Q: What chemical problem does this site on the actinomycete polyketide cyclase pose for a minibinder?

A: It mixes charged and nonpolar surface. Aspartates, a glutamate and arginines lie among histidines, small hydrophobic side chains and a tryptophan, so a binder has to cover the nonpolar parts while accommodating the charges beside them. Every structure and binding effect described here comes from computation, not from experiment.

Q: These are the starting sequences.

Target: MADPRDPAGDGPGLRLPAYLEPVPAGTPDLPIEVTFAALEPASGRFRSNVVVTEQPTGGLGFRDWQAGTDELLPRTLPDYLLVDLERLELDGHPAGRRLAHHAGPAGEALTMEQWFVLVDGVGHTLTATVETWRYDELADSLAGVAASWRPAGEGA

Binder, 93 residues: GRFSRRTARRLRRLASAIAYEVDEYRRRRGSKADAEQMIRYLRRVLSKLDPDEQEVLARLLVKRMGPDEIDLLIEFLRESDNDEFERRLQSLV

How do they meet?

A: Binder helix 1 lies across the target's strands and nearby loops, while helix 2 mainly faces the target helix carrying W133, D136 and E137. Each variant is compared with the parent sequence, meaning the best design up to that point.

Q: What does R44L do in binder helix 2?

A: It is strongly disfavored by the calculation. R44 forms salt bridges with target D136 and E137 and hydrogen-bonds to the backbone of W133. Leucine can do neither, which probably explains the loss, although the variant cannot be placed reliably on the target. The parent sequence stays.

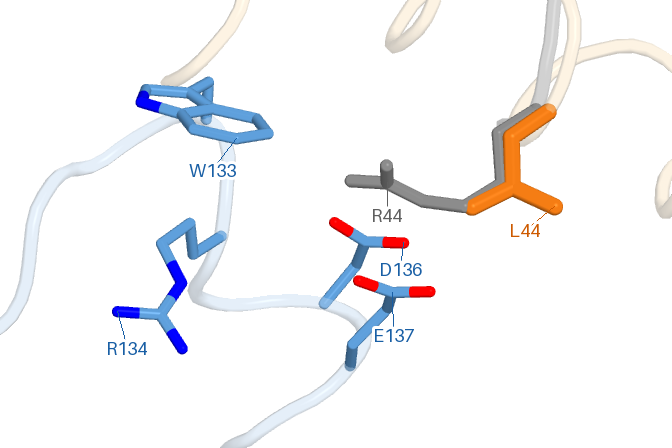
R44L overlaid on the parent's pose near target W133, R134, D136 and E137, with the old side chain gray, the new one orange and target residues blue. Each close-up shows one of several predicted models, with close polar atoms joined by dashes; the text counts only contacts that most of the models share.

Q: What about Q37N, in the same helix?

A: Predicted affinity decreases sharply, so Q37 is kept. Glutamine hydrogen-bonds to target R45 and W133 and rests against the tryptophan, whereas asparagine only grazes W133. The amide is the same but sits on a side chain one carbon shorter, so in this parent the trouble appears to be reach.

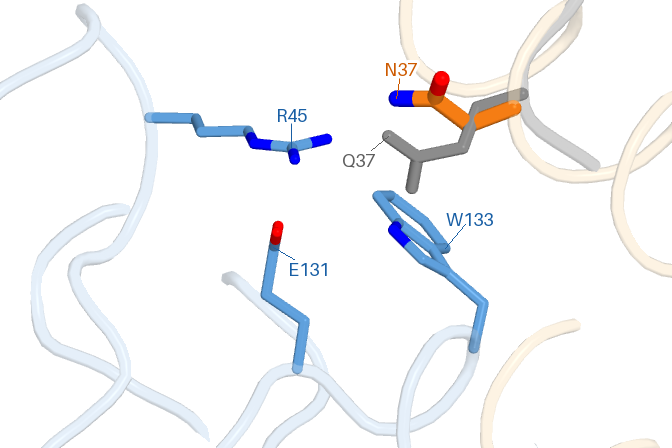
Q37N beside target R45, E131 and W133.

Q: How does R13L fare in helix 1?

A: The predicted effect is large and negative, and the substitution is dropped. R13 pairs with target D84 and lies against L99, though it also comes near the like-charged R97. No dependable binding geometry emerges for the variant. Leucine might suit L99, but it offers D84 no polar partner, a plausible cause of the decline.

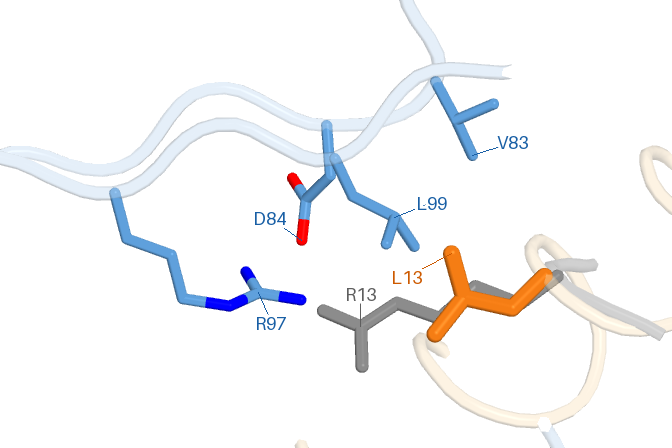
R13L with target V83, D84, R97 and L99.

Q: And K48L, in helix 2?

A: The calculation disfavors it heavily. K48 forms a salt bridge with target D136, and with leucine there the binder's placement becomes uncertain. The acidic end of this target helix seems to need a positive charge opposite it, so lysine remains.

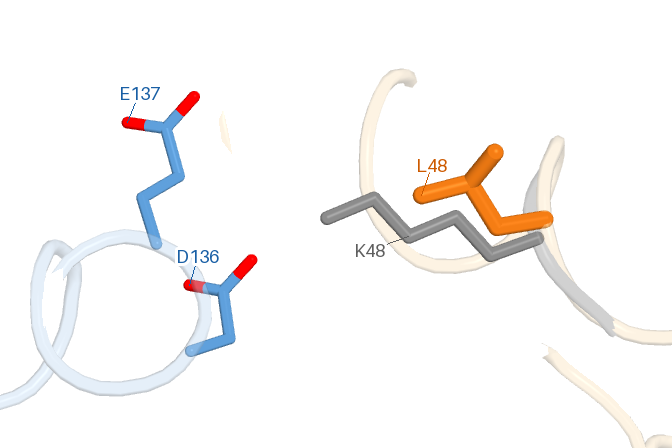
K48L overlaid on the parent's pose near target D136 and E137.

Q: What happens with S16P in helix 1?

A: Predicted affinity decreases steeply, and serine stays. S16 hydrogen-bonds to target H101, while the proline variant has no trustworthy modelled position. Proline removes the hydroxyl, but it also lacks the backbone NH that a helix relies on. Distortion of the helix may therefore matter more than the missing bond to H101.

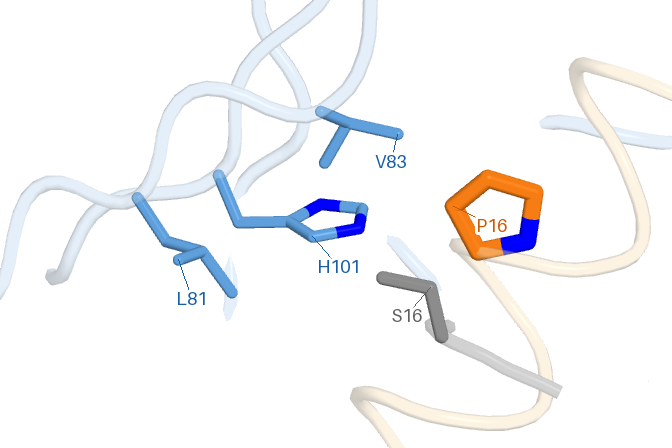
S16P with target L81, V83 and H101.

Q: What is the result of R28E, farther along that helix?

A: It has a strongly negative predicted effect and is not retained. R28 lies against target G107 and hydrogen-bonds to its backbone, but glutamate scarcely reaches that residue. The changes spread: binder E21 loses contact with A109, E24 with D79, and Q37 loses its hydrogen bond to W133. Reversing the charge near target E108 may unsettle the wider interface.

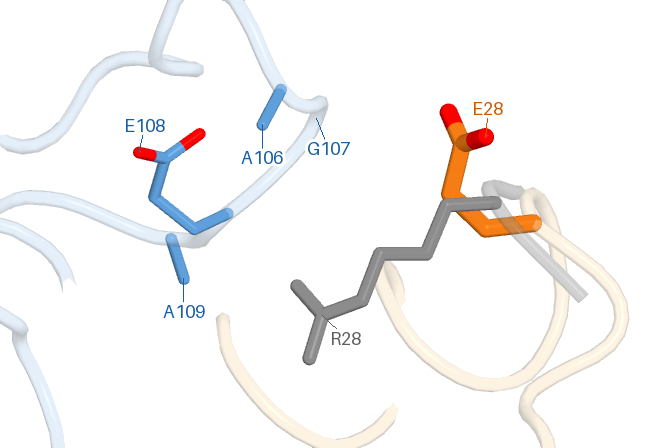
R28E beside target A106, G107, E108 and A109.

Q: How does R28L compare with the parent sequence?

A: It too is disfavored by a wide margin in the calculation. The arginine's contact with G107 gives way to a complex that cannot be modelled with confidence. Leucine carries no charge, so repulsion alone cannot account for both results. The position seems to prefer a long, basic side chain, and R28 stays.

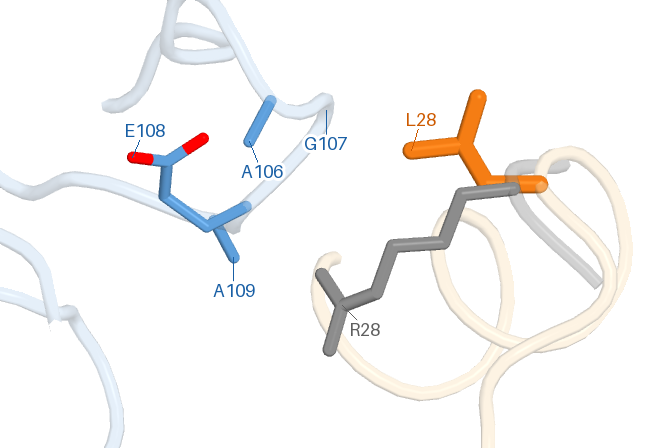
R28L overlaid on the parent's pose near target A106, G107, E108 and A109.

Q: What does E24M do in helix 1?

A: Predicted affinity increases. E24 touches target D79 and A109, which puts its carboxylate close to another negative charge. Methionine keeps the contact with A109 and adds one with A103. The gain probably combines relief from repulsion with a flexible, nonpolar side chain that suits the alanines. This variant becomes the parent sequence.

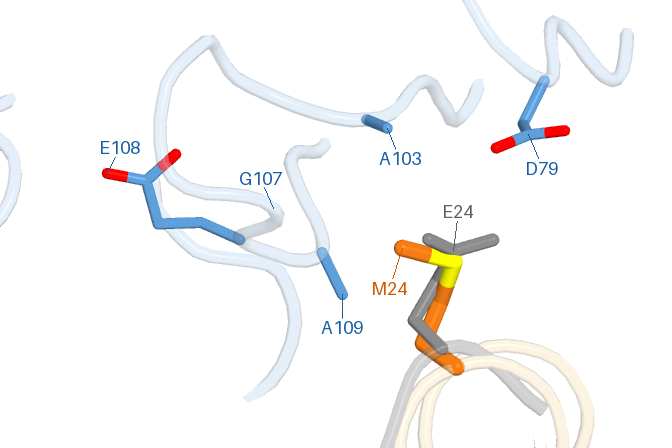
E24M among target D79, A103, G107, E108 and A109.

Q: With M24 in place, what about R13K?

A: The predicted effect is neutral. Lysine, like arginine, forms a salt bridge with target D84, contacts L99 and sits near R97. Neighboring binder R12, which also pairs with D84 in this parent, loses that bridge without evident net cost. Either basic residue apparently serves at position 13, and the parent keeps R13.

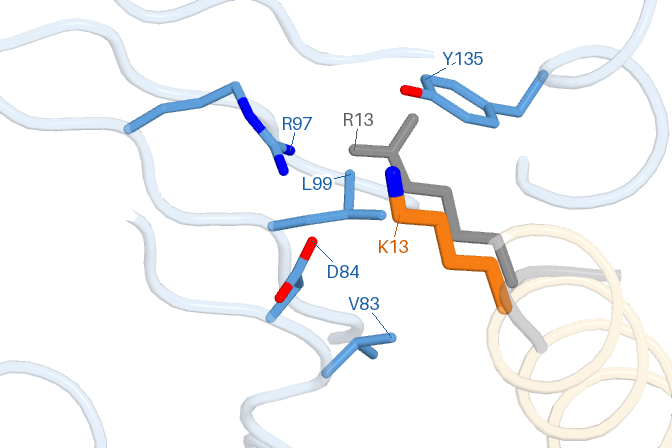
R13K with target V83, D84, R97, L99 and Y135.

Q: How does Y20F turn out, also in helix 1?

A: It is favored by the calculation. Y20 hydrogen-bonds to the backbone of target D79 and A103 and lies against L81, H101, H102 and A109. Phenylalanine gives up those bonds and the L81 contact, but still covers H101, H102 and A109 and also rests on D79. Elsewhere, binder M24 gains contact with D79 and R13 packs against D84, while S16 loses its bond to H101.

Q: Why would giving up hydrogen bonds help?

A: The contacts do not settle that. A buried hydroxyl has to shed its water, and its new bonds may not repay the cost. Removing it may also let the helix seat better. The parent sequence now carries Y20F+E24M.

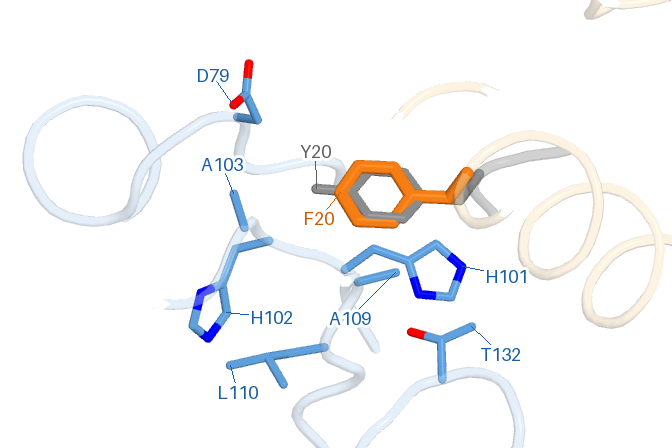
Y20F among target D79, H101, H102, A103, A109, L110 and T132.

Q: What does Q37N do in this background?

A: Predicted affinity is essentially unchanged. Asparagine again lacks glutamine's hydrogen bonds to target R45 and W133, but here it stays packed against the tryptophan, and binder D34 gains a salt bridge with R45. That may compensate, and the altered helix 1 may make the interface more forgiving. The same substitution can thus fare very differently in different parents. Q37 is retained.

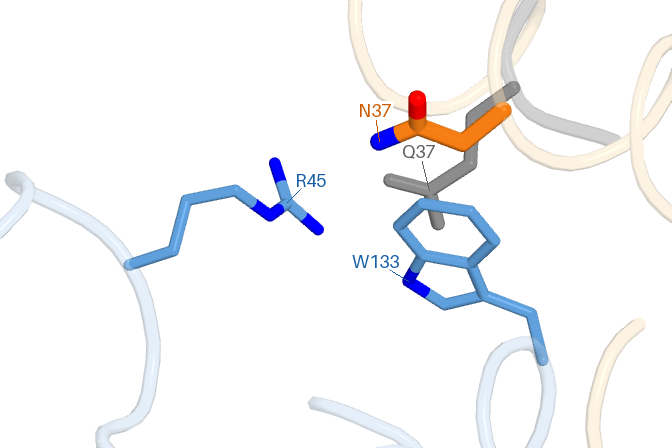
Q37N beside target R45 and W133.

Q: And R28K?

A: The calculation shows no clear preference, so R28 stays. In this parent the arginine rests on target G107 without the backbone hydrogen bond, and lysine only brushes A106, G107 and E108. Given the glutamate and leucine results, positive charge may count for more than close packing, although those variants came from a different parent.

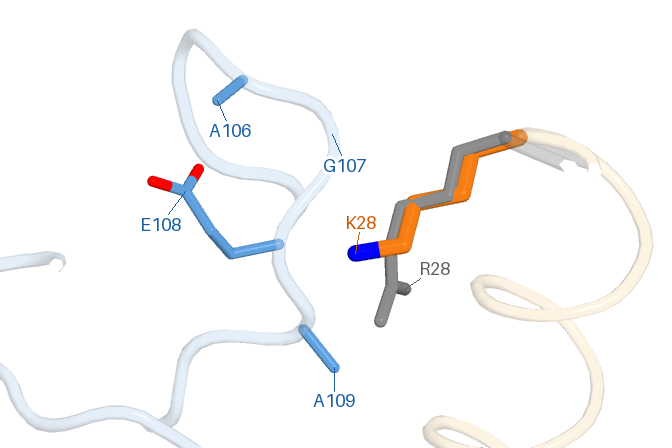
R28K beside target A106, G107, E108 and A109.

Q: What is the effect of R12Y in helix 1?

A: The predicted effect is about nil. R12 hydrogen-bonds to the backbone of target V83 and forms a salt bridge with D84. Tyrosine trades these for packing against V83, and binder S16 regains its bond to H101. The exchange seems even, perhaps because R13 is still available to D84. The parent sequence is unchanged.

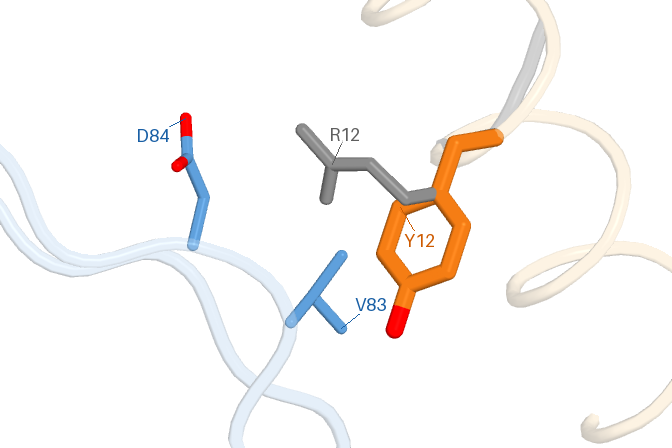
R12Y with target V83 and D84.

Q: What about F20N?

A: Predicted affinity decreases greatly. Of the target surface that F20 covers, D79, H101, H102 and A109, asparagine touches only H101. Binder E21 also loses contact with A109, and M24 with D79. The bond from S16 to H101 returns but does not offset this. A small polar side chain presumably leaves unfilled the space that either aromatic ring occupies, so F20 is kept.

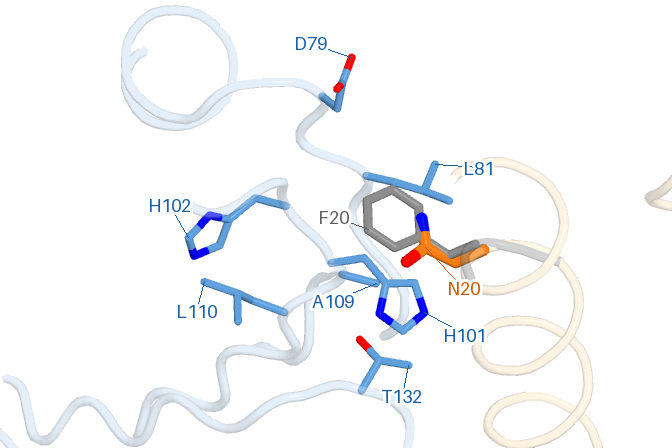
F20N among target D79, L81, H101, H102, A109, L110 and T132.

Q: How does R13Q fare?

A: It is neither favored nor disfavored by the calculation. Glutamine replaces the salt bridge to target D84 with a hydrogen bond, lies against V83 and L99, and brings no charge near R97. Elsewhere, binder R9 pairs with E86, S16 bonds to H101, and R28 bonds to the G107 backbone, any of which may help. Taken with lysine and leucine, this suggests that position 13 needs a polar partner for D84, though not necessarily a charged one. R13 remains.

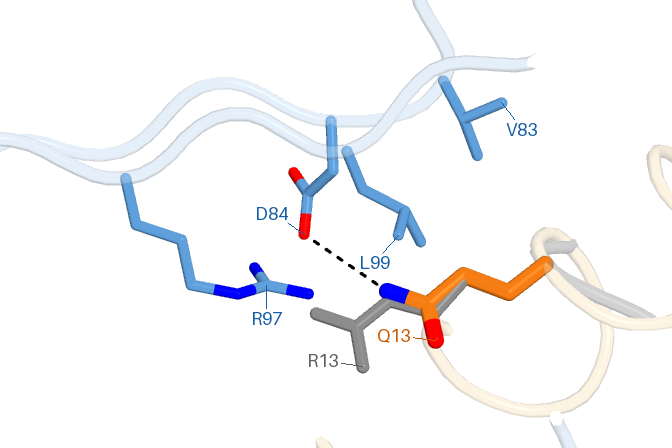
R13Q with target V83, D84, R97 and L99.

Q: Which design is best overall?

A: The one carrying Y20F+E24M, which has higher predicted affinity than the start and a confidently modelled interface.

Final binder: GRFSRRTARRLRRLASAIAFEVDMYRRRRGSKADAEQMIRYLRRVLSKLDPDEQEVLARLLVKRMGPDEIDLLIEFLRESDNDEFERRLQSLV

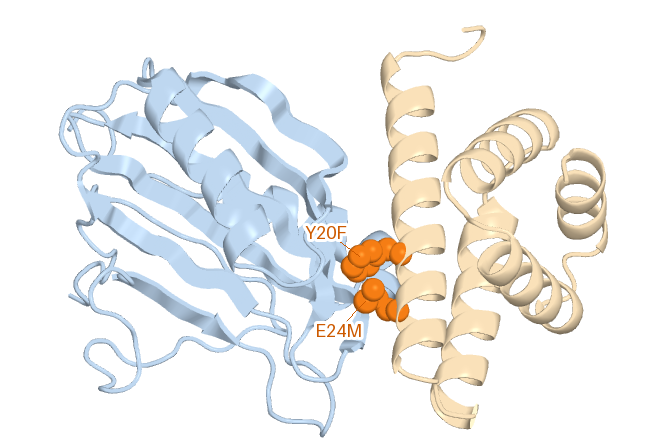
The whole final complex, with the target pale blue, the binder pale orange and the side chains that differ from the start as orange spheres.

Q: What does this target want from a binder?

A: In helix 1, the predictions favor a nonpolar center: an aromatic ring at 20 over target H101, H102 and A109, with phenylalanine preferred to tyrosine, and methionine at 24 against A103 and A109. Around it they favor arginine, lysine or glutamine at 13 for D84, and a basic residue at 28, while position 12 accepts arginine or tyrosine. In helix 2, they favor keeping R44 and K48 opposite the acidic patch at D136 and E137, with glutamine the safer choice at 37 against W133. Binder E21, R27, Y41 and V45 also make contact, but their preferences are untested.

The predictions argue against leucine at 13, 28, 44 or 48, glutamate at 24 or 28, proline at 16, and a small polar residue in place of the ring at 20.